The target is the molybdopterin synthase sulfur carrier subunit from Ovalentaria. Its site combines an aromatic-rich loop, neighbouring acidic loops and one face of a helix, and the binder is an antibody Fv. All structures and binding outcomes here are computed, not measured.

Target sequence: MCGSLGVRGAAPDERSVWWFFMTAQVLVLYFAKSAELTGRKEEELPDVPTPISSGDLWRLLLRRHPRLSALQHHVVLAVRQQYVAVGDQVVTLADGDEVAVVPPLSGG

Starting Fv: VH: QVQLVQSGAEVKKPGASVKVSCKAFGYIITKYGTHWVRQAPGQGLEWVGWIKFNTGKTKYAQKFQGRVTMTRDTSISTAYMELSRLRSDDTAVYYCARPGPQSNTPGIAVWGQGTMVTVSS VL: DIQMTQSPSSVSASVGDRVTIACRASQDILSYLNWYQQRPGKAPQLLIYAASYLPSGVPSRFSGSGSGTDFTLTINSLQPEDFATYYCQQYFTGPLTFGGGTKLEIK

Numbering is sequential along each chain. Binder residues are marked VH or VL, and unmarked residues belong to the target. At the outset, VH meets Trp19, Phe20 and Phe21 and forms salt bridges to Asp47 and Asp95, while VL covers Met22 and the helix from Asp56 to Arg63. The best design so far serves as the baseline.

Step 1. With VH Tyr32Arg and VH Thr105Ser, predicted affinity falls. VH Tyr32 lies against Phe20 and Phe21, whereas VH Thr105 has no steady partner. The variant cannot be placed reliably. Trading an aromatic ring for a charge beside phenylalanines is a plausible cause, but the replacements are not tested separately.

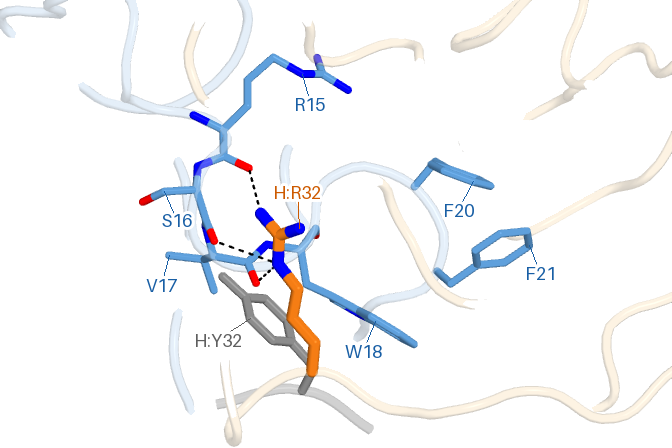
VH Tyr32Arg is shown with the old side chain in gray, the new one in orange, and target residues including Trp18, Phe20 and Phe21 in blue. Throughout, dashed lines are the polar contacts of just the one model drawn; some don't hold up in repeat predictions, and the text doesn't count them.

Step 2. The variant with VH Ser103Thr and VL Tyr53Ser, set against the baseline, is a stronger predicted binder. VH Ser103 only grazes Trp19, while threonine, with its extra methyl group, rests against Phe20. The pose shifts and VH Pro106 gains Pro51. VL position 53 has no steady contact before or after, though either replacement could contribute. Both enter the baseline.

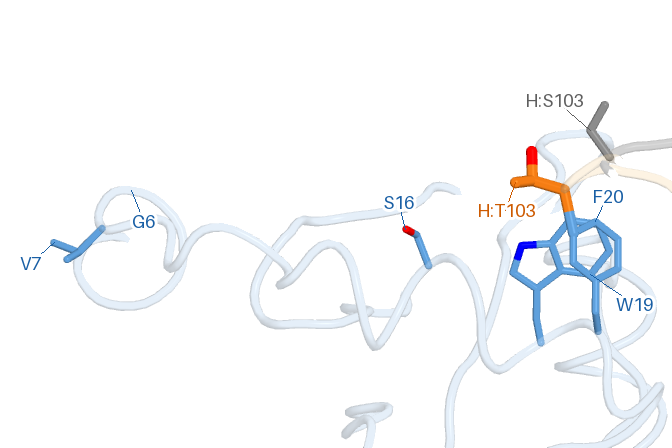
VH Ser103Thr is shown near target Ser16, Trp19 and Phe20.

Step 3. VL Gly94Arg is expected to weaken the complex greatly. The glycine just brushes Asp47, and the variant has no dependable binding pose. Although an acid is nearby, this loop may lack room for arginine or need the backbone freedom of glycine.

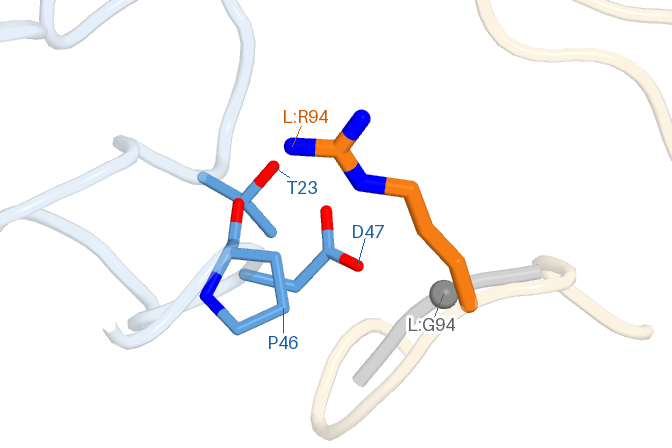
VL Gly94Arg is laid onto the earlier pose beside target Thr23, Pro46 and Asp47.

Step 4. Introducing VH Gln102Val decreases computed affinity. A glancing contact with Phe20 becomes one with Trp19, and the binder shifts. New contacts form with Met22, Glu44 and Asp47, but VH Lys52 leaves Phe21, VH Pro99 leaves Phe20, and VH Lys57 loses its hydrogen bond to Gln25. Valine branches close to the backbone and may distort the loop.

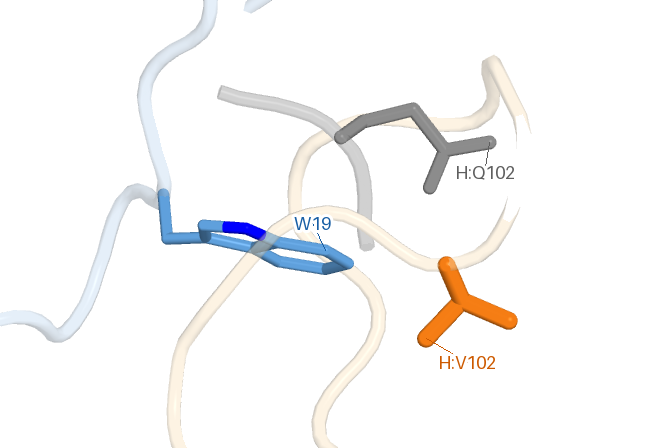
VH Gln102Val is shown beside target Trp19, with the old binder laid onto the new pose.

Step 5. The VH Lys57Arg variant, modelled with the target, appears to bind more strongly and becomes the baseline. Both side chains hydrogen-bond to Gln25, so the contacts do not explain the gain. Arginine keeps the charge and offers more hydrogen-bond donors, which may suit this polar patch.

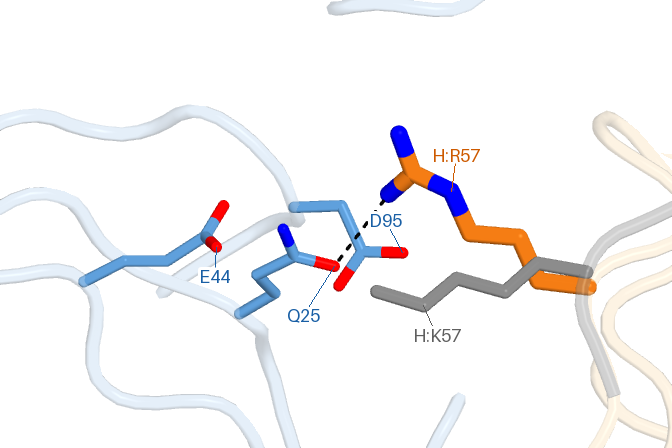
VH Lys57Arg is shown with target Gln25, Glu44 and Asp95.

Step 6. Versus the baseline, VH Lys31Asn is predicted to bind worse. Lysine lies along Trp19 and Phe20, and its backbone hydrogen-bonds to that of Phe20. Asparagine meets Val17 instead, while VH Thr103 loses Phe20 and VL Asp28 loses its packing against Arg63. In this background, the shorter side chain seems to loosen the wider interface.

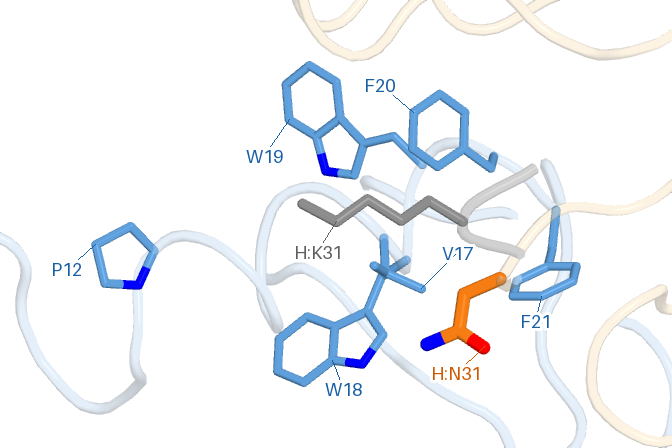
VH Lys31Asn is shown with target Val17, Trp19 and Phe20.

Step 7. With VL Phe92Leu, predicted affinity falls sharply. Phenylalanine spans Leu60 and Arg63 on the helix, but leucine reaches only Leu60. The pose moves, VL Asp28 no longer lies against Arg63, and VH Tyr32 and VH Thr103 both lose Phe20. The cost may come from this broader rearrangement more than from the missing ring itself.

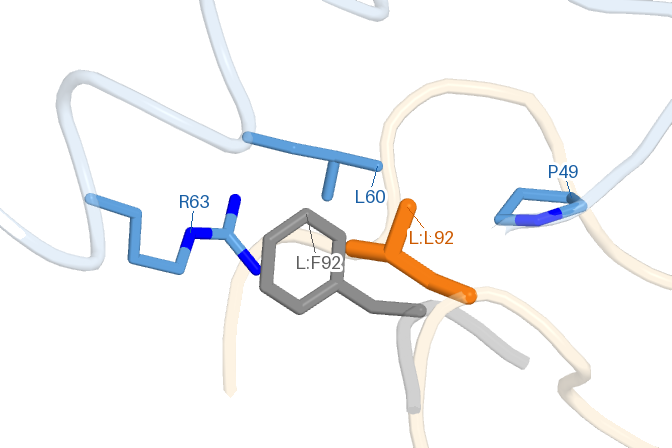
VL Phe92Leu is shown with target Pro49, Leu60 and Arg63.

Step 8. The variant with VL Tyr32Asn and VL Thr93Asn is a far weaker predicted binder than the baseline. VL Tyr32 sits against Pro49, Ile52 and Asp56 and hydrogen-bonds to that aspartate, while VL Thr93 only skims Asp47. No trustworthy pose emerges. Losing the tyrosine is the likelier cause, though the pair leaves this unresolved.

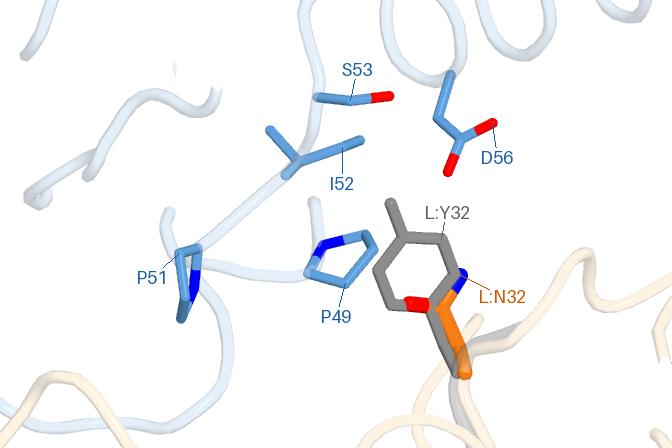
VL Tyr32Asn is laid onto the earlier pose beside target Pro49, Ile52 and Asp56.

Step 9. VH Gly33Glu is expected to strengthen the complex, and it is carried forward. Glycine hardly reaches Phe20 and Phe21. Glutamate presses against Phe21 and hydrogen-bonds to the Met22 backbone, although VH Pro99 gives up Phe21. The new side chain probably fills unused space while satisfying an exposed backbone group.

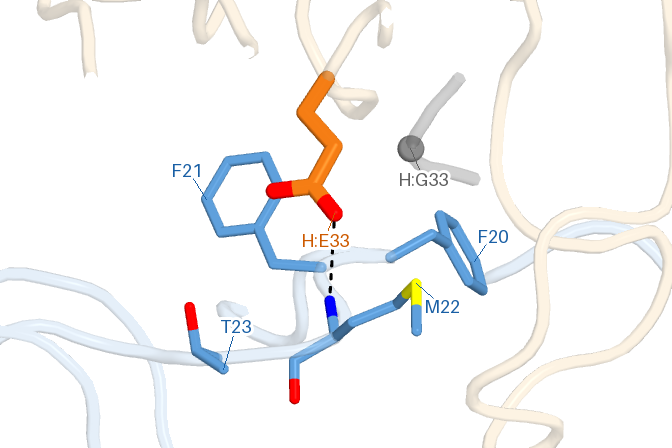
VH Gly33Glu is shown with target Phe20, Phe21, Met22 and Thr23.

Step 10. Introducing VH Pro101Gly leaves computed affinity about the same. Proline has no steady target contact, and glycine only brushes Phe20, while VH Thr103 loses that ring. The rigidity of proline appears dispensable here, and the baseline stands.

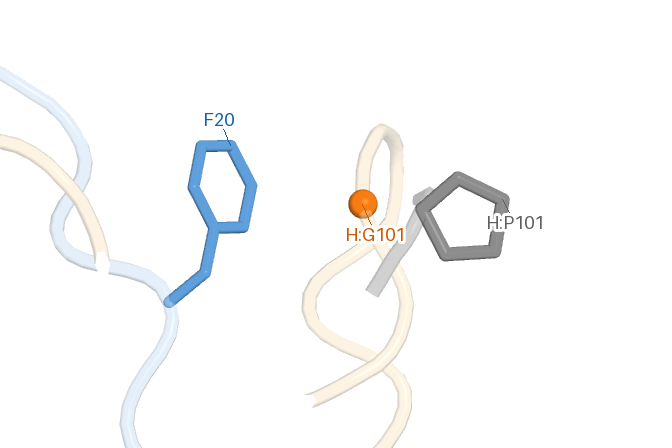
VH Pro101Gly is shown beside target Phe20.

Step 11. The variant combining VH Lys31Asn and VH Pro101Gly, modelled with the target, seems no different as a binder. Asparagine keeps the backbone bond to Phe20 and exchanges packing against Trp19 and Phe20 for Trp18, whose backbone it also hydrogen-bonds. The glycine again grazes Phe20, which VH Thr103 loses. The exchanges may balance, and neither replacement is kept.

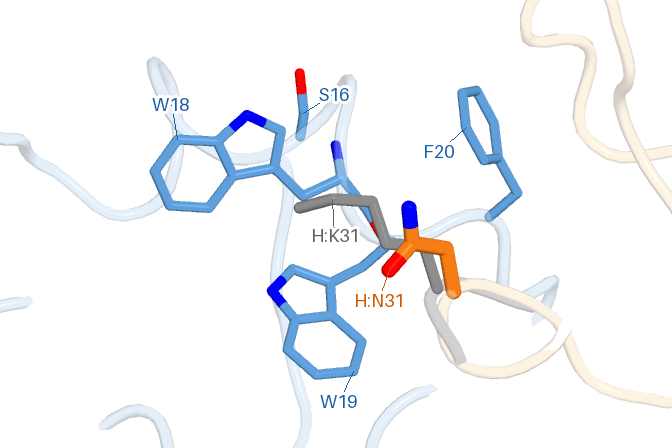
VH Lys31Asn is shown with target Ser16, Trp18, Trp19 and Phe20.

Step 12. Versus the baseline, VH Thr103Tyr is predicted to bind about equally well. Tyrosine retains Phe20 and also reaches Trp18, but the added aromatic contact brings no clear benefit. Threonine stays.

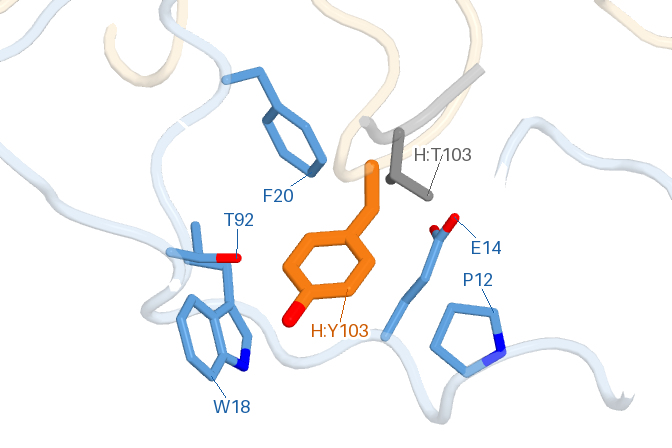
VH Thr103Tyr is shown near target Trp18, Phe20 and Thr92.

Step 13. With VH Gln102Tyr, predicted affinity stays roughly where it is. Glutamine scarcely meets Phe20, whereas tyrosine lies against Arg8 and Gly9, and VH Lys31 gains a hydrogen bond to the Ser16 backbone. These peripheral contacts apparently add little, and glutamine remains.

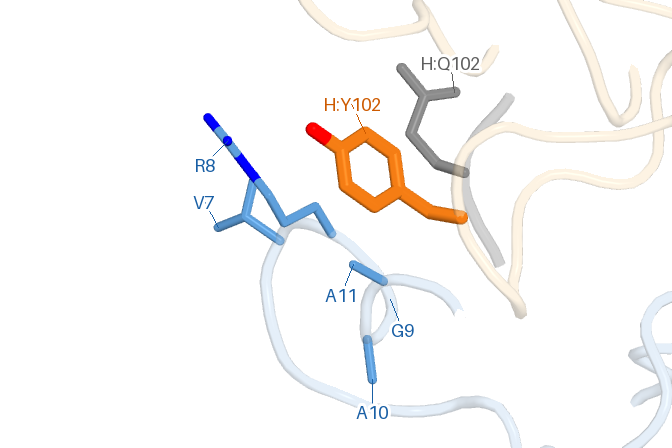
VH Gln102Tyr is shown along target residues Val7 to Ala11.

Step 14. The VH Lys31Asn variant, set against the current baseline, is an equivalent predicted binder and is not kept. Asparagine contacts Phe21 in place of Trp19 and Phe20. Meanwhile VH Ile29 and VH Pro99 close on Phe20, and VH Glu33 takes over the backbone bond to it. Only VH Gly33Glu distinguishes this from step 6, suggesting that the glutamate makes the lysine less necessary.

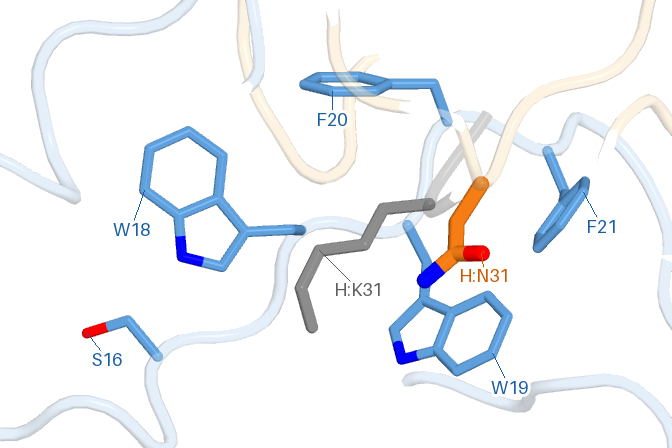
VH Lys31Asn is shown with target Trp19, Phe20 and Phe21.

Step 15. VH Gly100Ala is expected to weaken the complex. Glycine has no steady contact, and alanine makes only a faint one with Phe20. VH Lys31 moves from Phe20 to Phe21, and VH Thr103 loses Phe20 as VH Ile29 and VH Pro99 gain it. Similar exchanges are tolerated in earlier steps, so the cost may lie in a loop conformation that favors glycine.

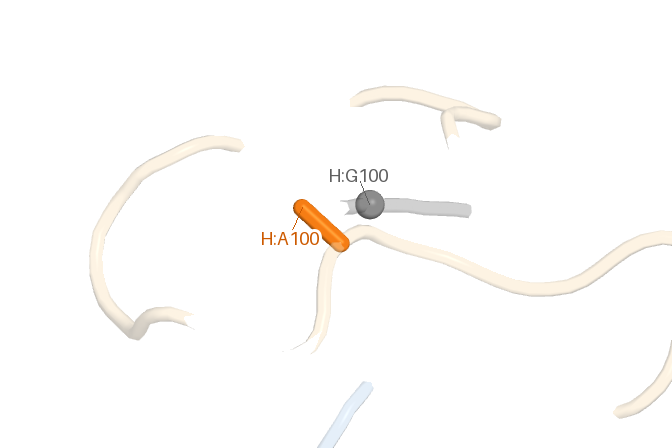
VH Gly100Ala is shown with no target residue close enough to draw.

Step 16. Introducing VL Phe92Leu into the current baseline leaves computed affinity essentially unchanged. Phenylalanine now contacts only Leu60, which leucine keeps while adding Pro49. The contrast with step 7 suggests that VH Glu33 steadies the pose enough to tolerate a smaller hydrophobic residue. Phenylalanine is retained.

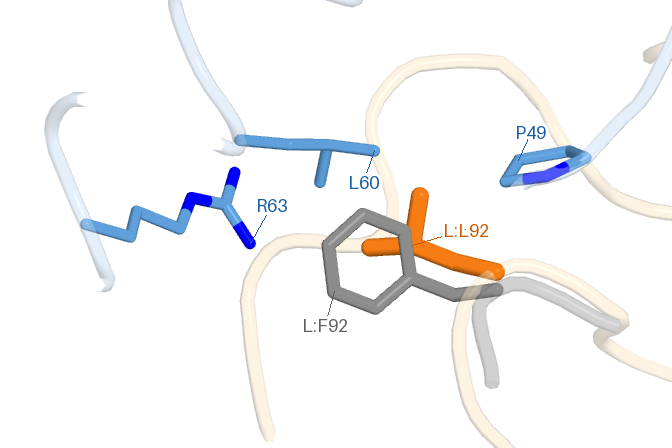
VL Phe92Leu is shown among target Pro49, Leu60 and Arg63.

Step 17. The VL Asp28Asn variant, modelled in the complex, appears to bind much like the baseline and is not adopted. Removing the charge sacrifices salt bridges to Arg59 and Arg63, along with packing against Arg63. The binder's backbone still hydrogen-bonds to Arg63, and VL Leu30 gains Arg59. The bridges may contribute little, or the new packing may compensate.

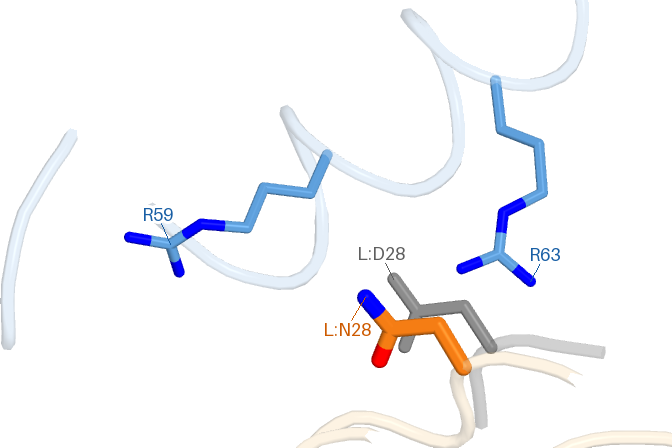
VL Asp28Asn is shown with target Arg59 and Arg63.

The best design is the baseline from step 9, carrying VH Gly33Glu, VH Lys57Arg, VH Ser103Thr and VL Tyr53Ser. It is predicted to bind far better than the start, with a confidently modelled interface.

Final Fv: VH: QVQLVQSGAEVKKPGASVKVSCKAFGYIITKYETHWVRQAPGQGLEWVGWIKFNTGRTKYAQKFQGRVTMTRDTSISTAYMELSRLRSDDTAVYYCARPGPQTNTPGIAVWGQGTMVTVSS VL: DIQMTQSPSSVSASVGDRVTIACRASQDILSYLNWYQQRPGKAPQLLIYAASSLPSGVPSRFSGSGSGTDFTLTINSLQPEDFATYYCQQYFTGPLTFGGGTKLEIK

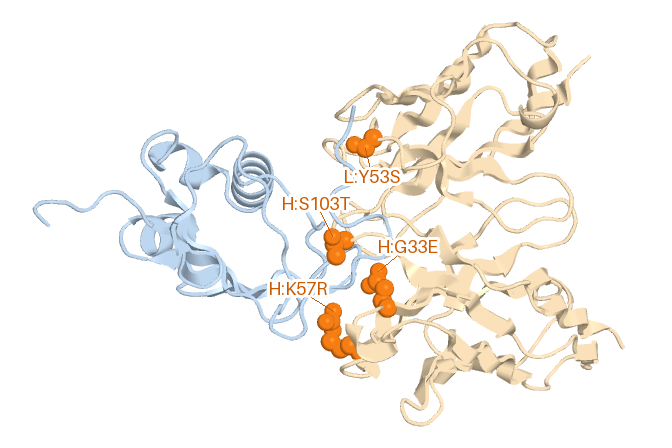
The final complex is shown with the target in pale blue, the binder in pale orange and side chains that differ from the start as orange spheres.

The predictions favor a binder that grips Trp19 through Met22 by both side chains and backbone. That means an aromatic VH Tyr32 against Phe20, VH Glu33 reaching Phe21 and the Met22 backbone, and threonine or tyrosine at VH position 103. VH Pro99, VH Ile108, VL Tyr91 and VL Leu96 give Met22 hydrophobic surroundings. Positive side chains suit the acidic loops: VH Lys52 and VH Arg57 pair with Asp95, and VH Lys59 with Asp47. Along the helix, the models favor the ring and hydroxyl of VL Tyr32 at Asp56 and a hydrophobic VL position 92 at Leu60, where phenylalanine is the safer choice across backgrounds.

The predictions disfavor arginine at VL position 94, alanine at VH position 100 and valine at VH position 102. Paired replacements also caution against removing Tyr32 from either VH or VL. Extra aromatic contacts at the rim bring no predicted gain, and tolerance for losing VH Lys31 or VL Phe92 appears only with VH Glu33 in place.